Substitutions in an antibody against a lipoprotein

The target is a lipoprotein, or possibly one domain of it: MIIGFVLLVSACGTDFCDAMPVSDDIYLNQESCQLVLDAIHERRPEAILLCGEVWREESDDKESTD

The starting antibody Fv, numbered sequentially along each chain, is: VH: QVQLVQSGAEVKKPGSSVKVSCKASGGSDNINSVSWVRQAPGQGLEWMGWIVSNNGHTNYAQKFQGRVIITADESSNTAYMELNSLKSEDTAVYYCAKPAFKIKGSPSSLTFIGLAIWGQGTMVTVSS VL: DIVLTQTPLSLPVSLGDQASISCRSSQSLLNSNGNNNLHWYLQKPGQSPKLLIYKASNRLSGVPDRFSGSGSGTDFTLKISRVEAEDLGVYFCSQDLQFFRYTFGAGTKLELK

A model of the two together, with the target as the first chain:
């Protein structure tokens, strides 16, 4: 189940061979993530950015430890 | 929930081109991280390439370099794969697929989980 | 390109059997974070592939616990403890050691004897 979006930046330029989060923020929807992505892109057009769909890490459905 | 809906089956002649569409709907309208994968009848899966459309970057598998063009139209949440100079060995089902990620608590625990969301496939038949 | 070699290519079974499918990589899929960048998919006849196992051993939500993945580096195994009719189809391993650049094994067809 998608719970939000995380803004990612390529760790290896245009190859996008690895990615890291831009911040600890998790955006509620694609639009919110895209607004931040666009703002960064305007100032850093060489940055390769992606709004990644984040799925909930499901704990064991039978036993929750959280 | 994200769904990827692809265009209908096509029959093409050798030497022609095909353009398959893939529309994202549901909980996500981020079409800019789409991969294309094909499967010839009775064969395995073959990755063709992917697009990050907001930055205009594509990556193609070497086998398809020069013949494939992957594009996206963010206003319609639709990605396209165009394969040129079709040959009979290009007869296959063509899939679009998107990656997904998981976290435990914060984004610093981000884990890529592969191609989690797949379109229904588009059969392209190349015959004389 | 990283080559994935699956064995066997065809695996005839009876319902209730244990099944074991191997995937061998031409290079290590273990990254510096200790994750193995290998995933398992099932494709049932007439359907799109569905992700079952990510990062070698993690079941996706809704995947029955009779499926288990193991292995590290270059050698990986998918096991099904008791095959059911819904498990029949073609199993693929895939790797993404480099983000977004996938390769797939040739597939293992799990079919009734």
């Amino acid at each position: 189940m998608i719970i939000g979006f995380v803004l990612l930046v390529s760790a290896c330029g245009t190859d996008f061979c690895d990615a890291m989060p831009v911040s600890d923020d998790i955006y509620l929807n694609q639009e919110s993530c895209q607004l931040v992505l666009d703002a960064i892109h305007e100032r850093r057009p060489e940055a390769i950015l992606l709004c990644g769909e984040v799925w909930r890490e499901e704990s064991d459905d039978k036993e929750s430890t959280d | 929930q994200v769904q990827l809906v692809q265009s209908g089956a096509e029959v093409k002649k050798p030497g022609s081109s095909v353009k398959v569409s893939c529309k994202a709907s549901g909980g996500s309208d981020n079409i800019n991280s789409v991969s294309w994968v094909r499967q010839a009848p009775g064969q395995g899966l073959e990755w063709m390439g992917w697009i990050v459309s907001n930055n205009g970057h594509t990556n193609y598998a070497q086998k398809f370099q020069g013949r494939v063009i992957i594009t996206a139209d963010e206003s319609s949440n639709t990605a396209y794969m165009e394969l040129n100079s079709l040959k009979s060995e290009d007869t296959a089902v063509y899939y679009c697929a998107k990656p997904a990620f998981k976290i435990k608590g914060s984004p610093s625990s981000l884990t890529f989980i592969g191609l989690a969301i797949w379109g229904q496939g588009t059969m392209v038949t190349v015959s004389s | 390109d990283i080559v994935l070699t699956q064995t066997p290519l065809s695996l005839p079974v009876s319902l209730g059997d244990q099944a074991s499918i191997s995937c061998r990589s031409s290079q290590s899929l273990l990254n510096s974070n200790g994750n193995n960048n290998l995933h398992w998919y099932l494709q049932k006849p007439g359907q799109s592939p569905k992700l079952l196992i990510y990062k070698a051993s993690n079941r996706l939500s809704g995947v029955p616990d009779r499926f288990s993945g193991s292995g590290s580096g270059t050698d990986f195994t998918l096991k099904i403890s008791r095959v059911e009719a819904e498990d029949l189809g073609v199993y693929f391993c895939s790797q993404d050691l480099q983000f977004f650049r996938y390769t797939f094994g040739a597939g293992t067809k799990l079919e009734l004897k």

Every structure and binding effect described here is computed, not measured.

Round 1 starts from a design with no reliable pose, so no original contacts can be assigned. How would you rate heavy-chain N55Y+A100V+P107V, the first in CDR-H2 and the others in CDR-H3: helps, hurts, or neutral?

Prediction: it helps, and becomes the reference, the design to beat. Y55 lies against target helix residues L37 and H41 and hydrogen-bonds to target D38. V100 meets target W55, and V107 meets target V6, P21, D24 and I26. Added hydrophobic contact probably settles the pose, though no substitution can be credited alone.

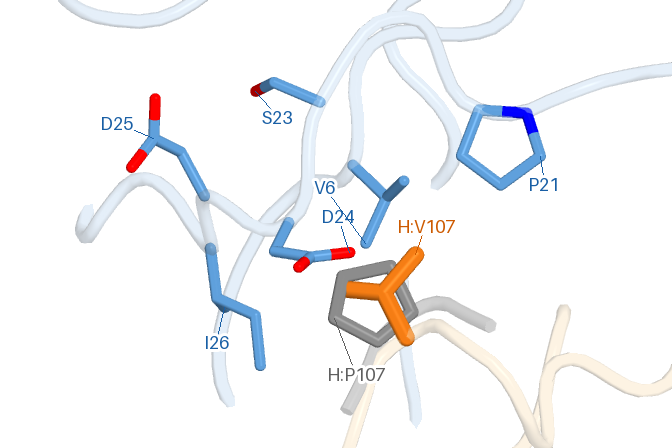
Heavy-chain P107V near target V6, P21, D24 and I26, with the old side chain gray, the new one orange and the target blue. In every panel, a dashed line is a polar contact in that particular model; the text goes by what most predictions agree on, which may be fewer bonds.

Round 2 changes a CDR-L3 phenylalanine touching target F16 and L50. For binding, is light-chain F100L an improvement or a regression over the reference?

Prediction: an improvement, and the new reference. L100 makes no lasting contact here, but heavy-chain V52 now reaches target F16. The smaller side chain may let neighboring loops fit better.

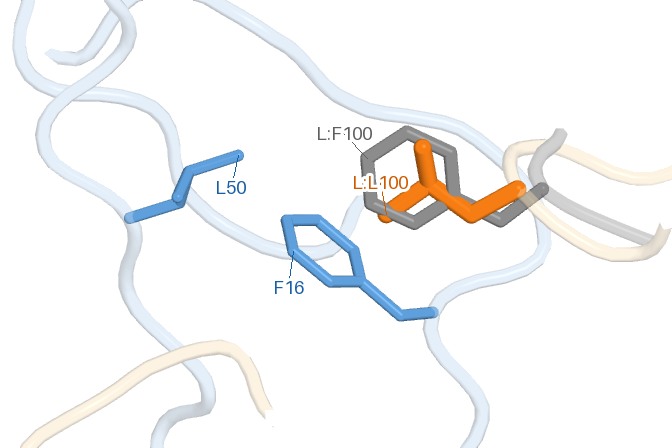
Light-chain F100L near target F16 and L50.

Round 3 turns to CDR-H3, where F101 contacts target L8, L50 and G52, and I103 contacts target I26 and V54. Their backbones hydrogen-bond to the target's E53–W55 strand. True or false: heavy-chain F101R+I103R binds about as well as the reference?

Prediction: false; it binds far worse. No reliable pose remains, probably because charged side chains suit this hydrophobic surface poorly.

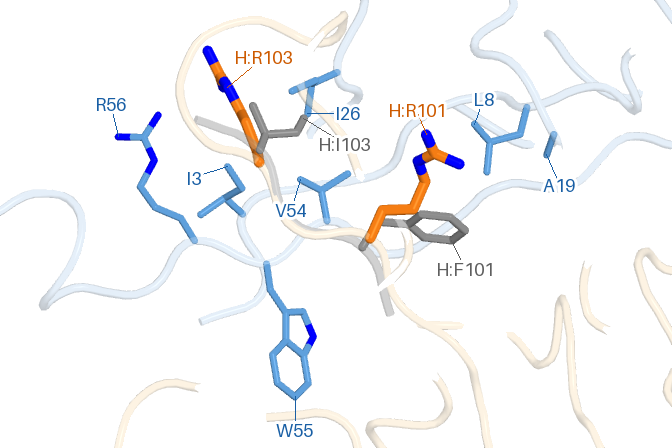
Heavy-chain F101R+I103R near target L8, I26, V54 and W55.

Round 4 alters F101 again, with CDR-H2 S53, which grazes target L49, and CDR-L2 S61, which has a backbone hydrogen bond to target E57. Does heavy-chain S53V+F101V with light-chain S61G help, hurt, or do neither?

Prediction: it hurts. V101 keeps the backbone bonds but loses the ring's packing, a likely cost despite new contacts elsewhere. V53 holds no contact, and G61 only brushes the target.

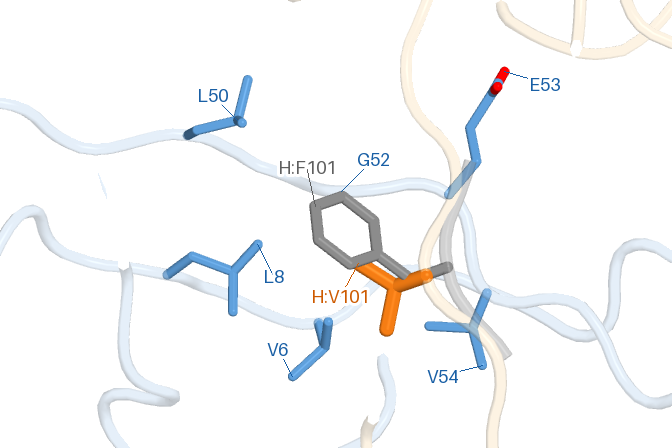
Heavy-chain F101V near target L8, L50, G52 and V54.

Round 5 changes both strand-binding residues, F101 and I103, and CDR-H1 N32, which skims target Q34. Is heavy-chain N32K+F101V+I103M an improvement or a regression?

Prediction: a regression. K32 hydrogen-bonds to target Q34 and M103 preserves isoleucine's contacts, but V101 loses its packing and the bond to target E53. Valine again looks too small.

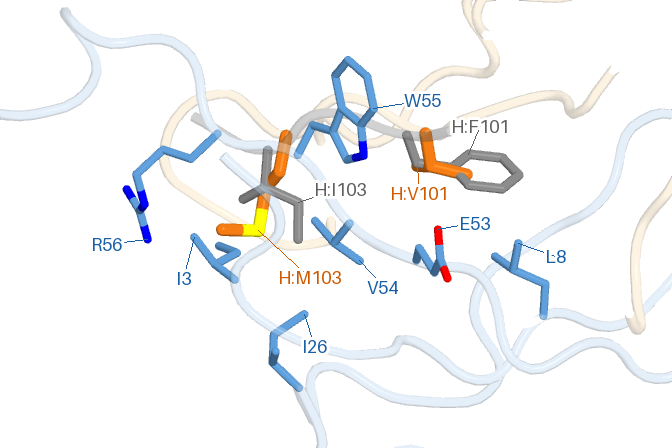
Heavy-chain F101V+I103M near target L8, I26, V54 and W55.

Round 6 involves F101, its CDR-H3 neighbor L110, on target L8, and CDR-L2 L60, on target W55. True or false: heavy-chain F101Y+L110R with light-chain L60I matches the reference?

Prediction: false; it binds worse. The pose shifts. R110 forms a salt bridge with target D24, but Y101 leaves target L50 and G52, I60 leaves target W55, and two heavy-chain contacts with target F16 vanish. The salt bridge apparently cannot repay the lost packing.

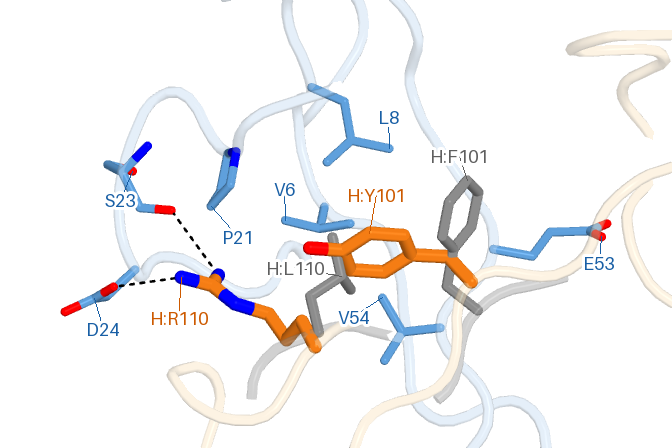
Heavy-chain F101Y+L110R near target V6, L8 and D24.

Round 7 revisits Y55 on the target helix, V107 by target V6 and I26, and L60 on target W55. How would you rate heavy-chain Y55S+V107G with light-chain L60Y?

Prediction: it hurts badly, leaving no dependable pose. Stripping two packing side chains is a plausible cause, though the bulkier Y60 may contribute.

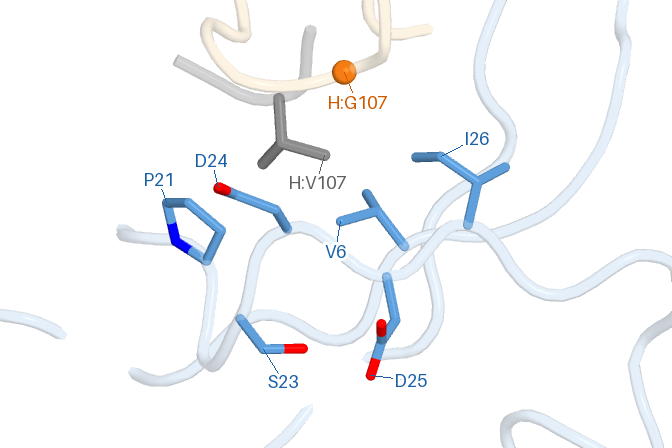
Heavy-chain V107G near target V6, P21, D24 and I26.

In round 8, CDR-H1 S28 starts hydrogen-bonded to target E53. In CDR-H3, K104 touches target D60 and S109 has no steady partner. Is heavy-chain S28D+K104Y+S109D an improvement or a regression?

Prediction: an improvement, and the new reference. D28 rests against target F5, and heavy-chain N30 hydrogen-bonds to target Q30. Neither Y104 nor D109 holds a contact, and heavy-chain K98 loses its salt bridge to target E53, so the contacts do not readily explain the gain.

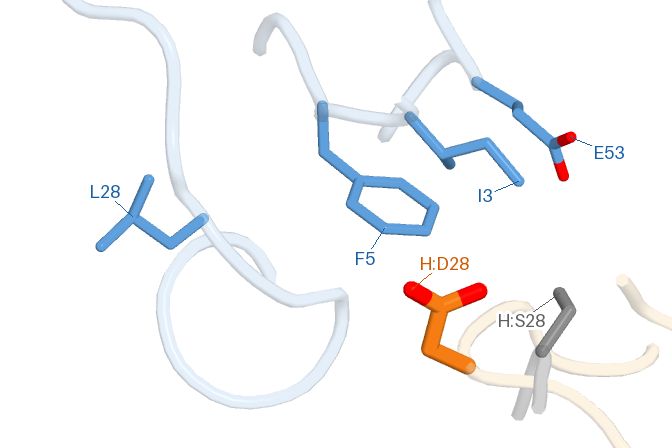
Heavy-chain S28D near target F5 and E53.

Round 9 takes F101, now touching target L8, L50, G52 and V54, and CDR-L3 R101, which has no stable contact. True or false: heavy-chain F101W with light-chain R101I binds about like the reference?

Prediction: false; it binds better and becomes the reference. W101 keeps the same partners and backbone bonds, while I101 stays off the target. Tryptophan may cover the hydrophobic patch more fully than valine, phenylalanine or hydroxyl-tipped tyrosine, but the light-chain substitution could also be responsible.

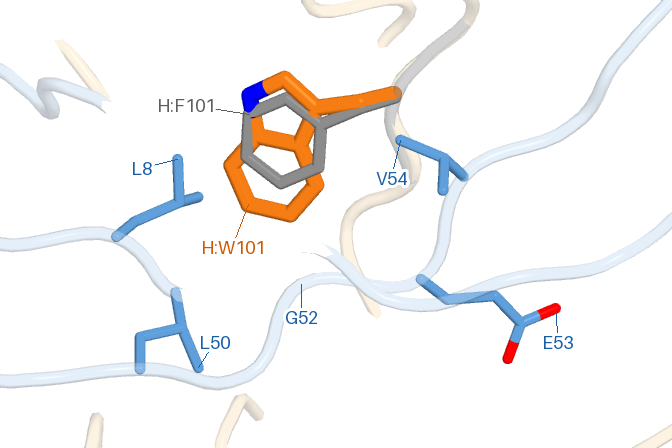
Heavy-chain F101W near target L8, L50, G52 and V54.

Round 10 changes a CDR-L3 glutamine with no lasting target contact. Does light-chain Q98L help, hurt, or do neither?

Prediction: it hurts badly. L98 makes no steady contact either, so the interface offers no explanation. Glutamine may support the loop's shape.

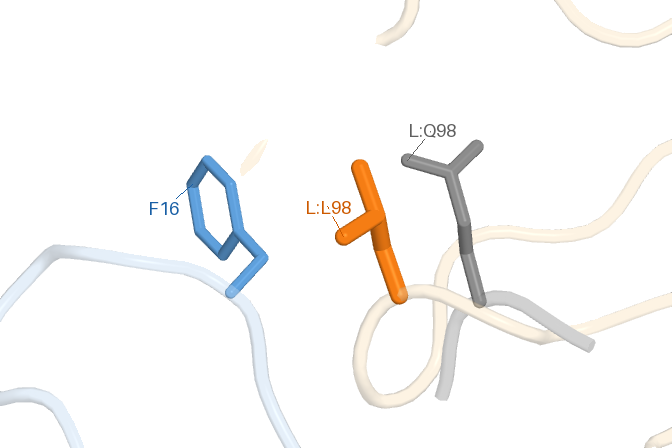
Light-chain Q98L near target F16.

Round 11 combines that substitution with changes at I103, on target I26 and V54, and CDR-L3 F99, on target F16 through A19. Is heavy-chain I103Y with light-chain Q98L+F99Y an improvement or a regression?

Prediction: a large regression. Y103 additionally reaches target I3 and R56, while Y99 loses target D18 and A19. Q98L alone could account for the result.

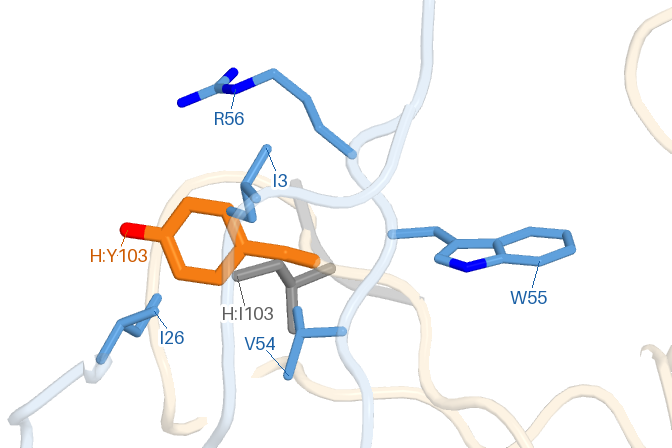
Heavy-chain I103Y near target I3, I26, V54 and R56.

Round 12 pairs Q98L with a change at CDR-H3 K102, which forms a salt bridge with target E57. True or false: heavy-chain K102L with light-chain Q98L equals the reference?

Prediction: false; it binds worse. L102 trades the salt bridge for packing on target W55, and L98 grazes target F16 and C17. The loss is milder than with Q98L alone, so the trade may partly compensate.

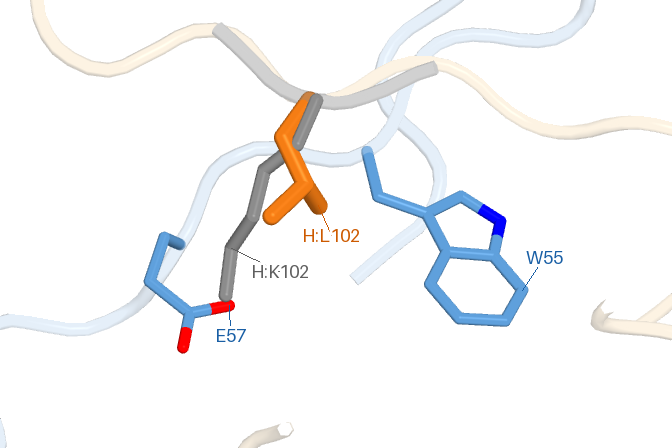
Heavy-chain K102L near target W55 and E57.

Round 13 alters I103, still on target I26 and V54, and two CDR-H1 residues: I31, without a steady partner, and S33, on target L50. How would you rate heavy-chain I31L+S33T+I103Y?

Prediction: it hurts badly. Y103 adds target I3, L31 gains nothing, and T33 only brushes target L50 and C51. Either the larger ring or the branched threonine may fit poorly.

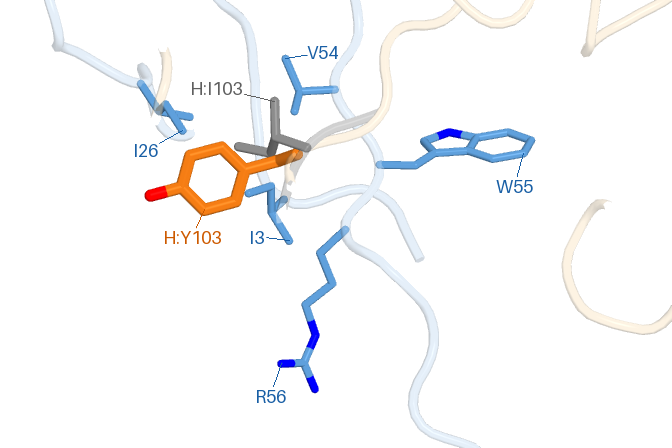
Heavy-chain I103Y near target I3, I26, V54 and W55.

Round 14 again replaces S33, beside target L50, along with CDR-H3 T111, which holds no contact. Is heavy-chain S33T+T111K an improvement or a regression?

Prediction: a large regression. T33 again makes only glancing contact and K111 finds no partner, while heavy-chain W50 and light-chain F99 and L100 all lose target F16. Disruption of that cluster is a likely cause, though either substitution could trigger it.

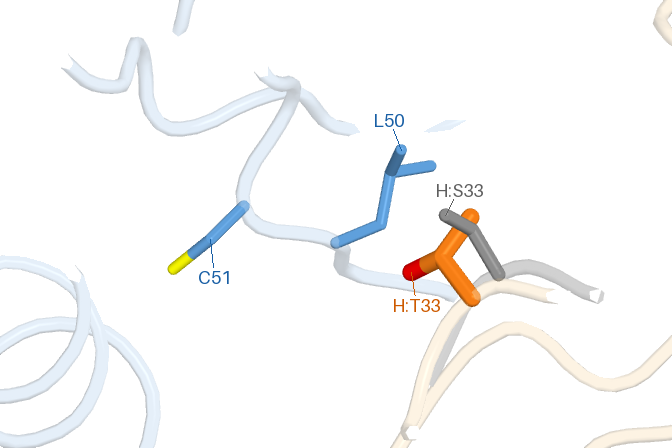
Heavy-chain S33T near target L50 and C51.

Round 15 changes K102, paired with target E57, and F99, on the target's F16–A19 stretch. True or false: heavy-chain K102L with light-chain F99Y performs on par with the reference?

Prediction: false; it binds worse. L102 touches target W55 and E57 without a salt bridge, Y99 loses target A19, and heavy-chain I113 leaves target W55. These losses may add up.

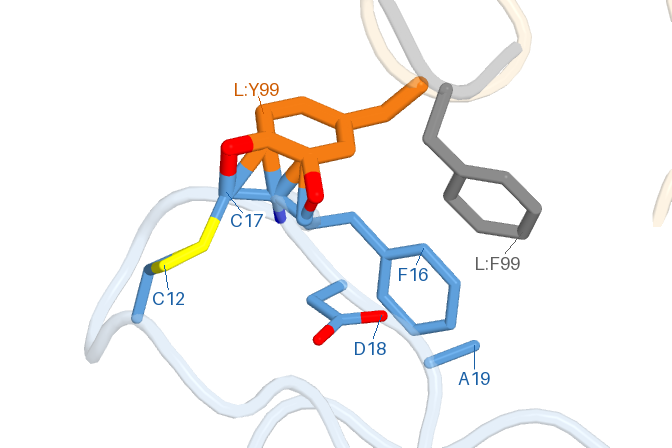
Light-chain F99Y near target F16, C17, D18 and A19.

Round 16 changes only the phenylalanine on target F16 through A19. Does light-chain F99Y help, hurt, or do neither?

Prediction: it hurts badly. Y99 keeps the same partners, although heavy-chain D28 leaves target F5. The contacts explain little; the added hydroxyl may be awkward to bury. By comparison, K102L again seems to have softened a loss.

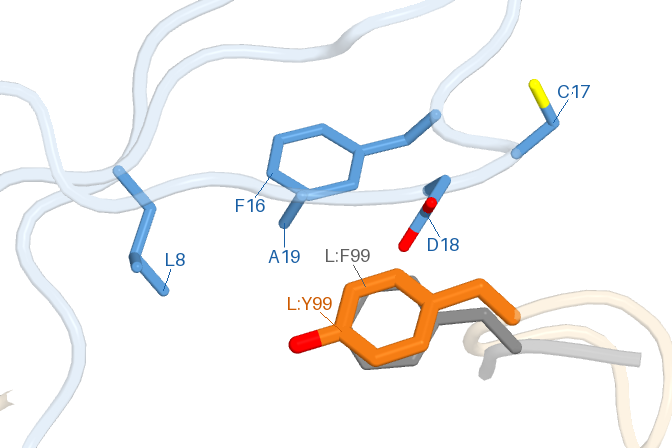
Light-chain F99Y near target L8, F16, C17, D18 and A19.

The best design is the round 9 reference, carrying heavy-chain S28D+N55Y+A100V+F101W+K104Y+P107V+S109D and light-chain F100L+R101I. It is predicted to bind far better than the start, with moderate confidence in its interface: VH: QVQLVQSGAEVKKPGSSVKVSCKASGGDDNINSVSWVRQAPGQGLEWMGWIVSNYGHTNYAQKFQGRVIITADESSNTAYMELNSLKSEDTAVYYCAKPVWKIYGSVSDLTFIGLAIWGQGTMVTVSS VL: DIVLTQTPLSLPVSLGDQASISCRSSQSLLNSNGNNNLHWYLQKPGQSPKLLIYKASNRLSGVPDRFSGSGSGTDFTLKISRVEAEDLGVYFCSQDLQFLIYTFGAGTKLELK

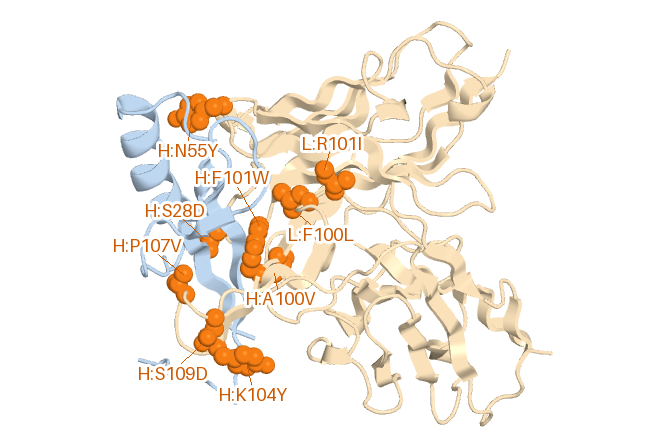
The final complex, with the target pale blue, the binder pale orange and side chains that differ from the start as orange spheres.

What does this target want? The predictions favor a CDR-H3 that pairs its backbone with the target's E53–W55 strand and covers the hydrophobic surface alongside. That means a large aromatic at heavy-chain 101, preferably tryptophan, and aliphatic side chains at heavy-chain 100, 103 and 107. Heavy-chain Y55 supplies packing and a hydrogen bond at the target helix. Target W55 is surrounded by heavy-chain V100, I113, A116 and I117 and light-chain L60, and target F16 by heavy-chain W50 and V52 and light-chain F99 and L100.

The clearest predicted preferences, each tested alone, are light-chain Q98 over leucine, F99 over tyrosine and L100 over phenylalanine. Combined substitutions argue more tentatively against arginine on the hydrophobic patch, against shrinking heavy-chain 55, 101 or 107, and against enlarging heavy-chain 33 or 103. The heavy-chain K102 salt bridge may be dispensable, though its replacement is never tested alone.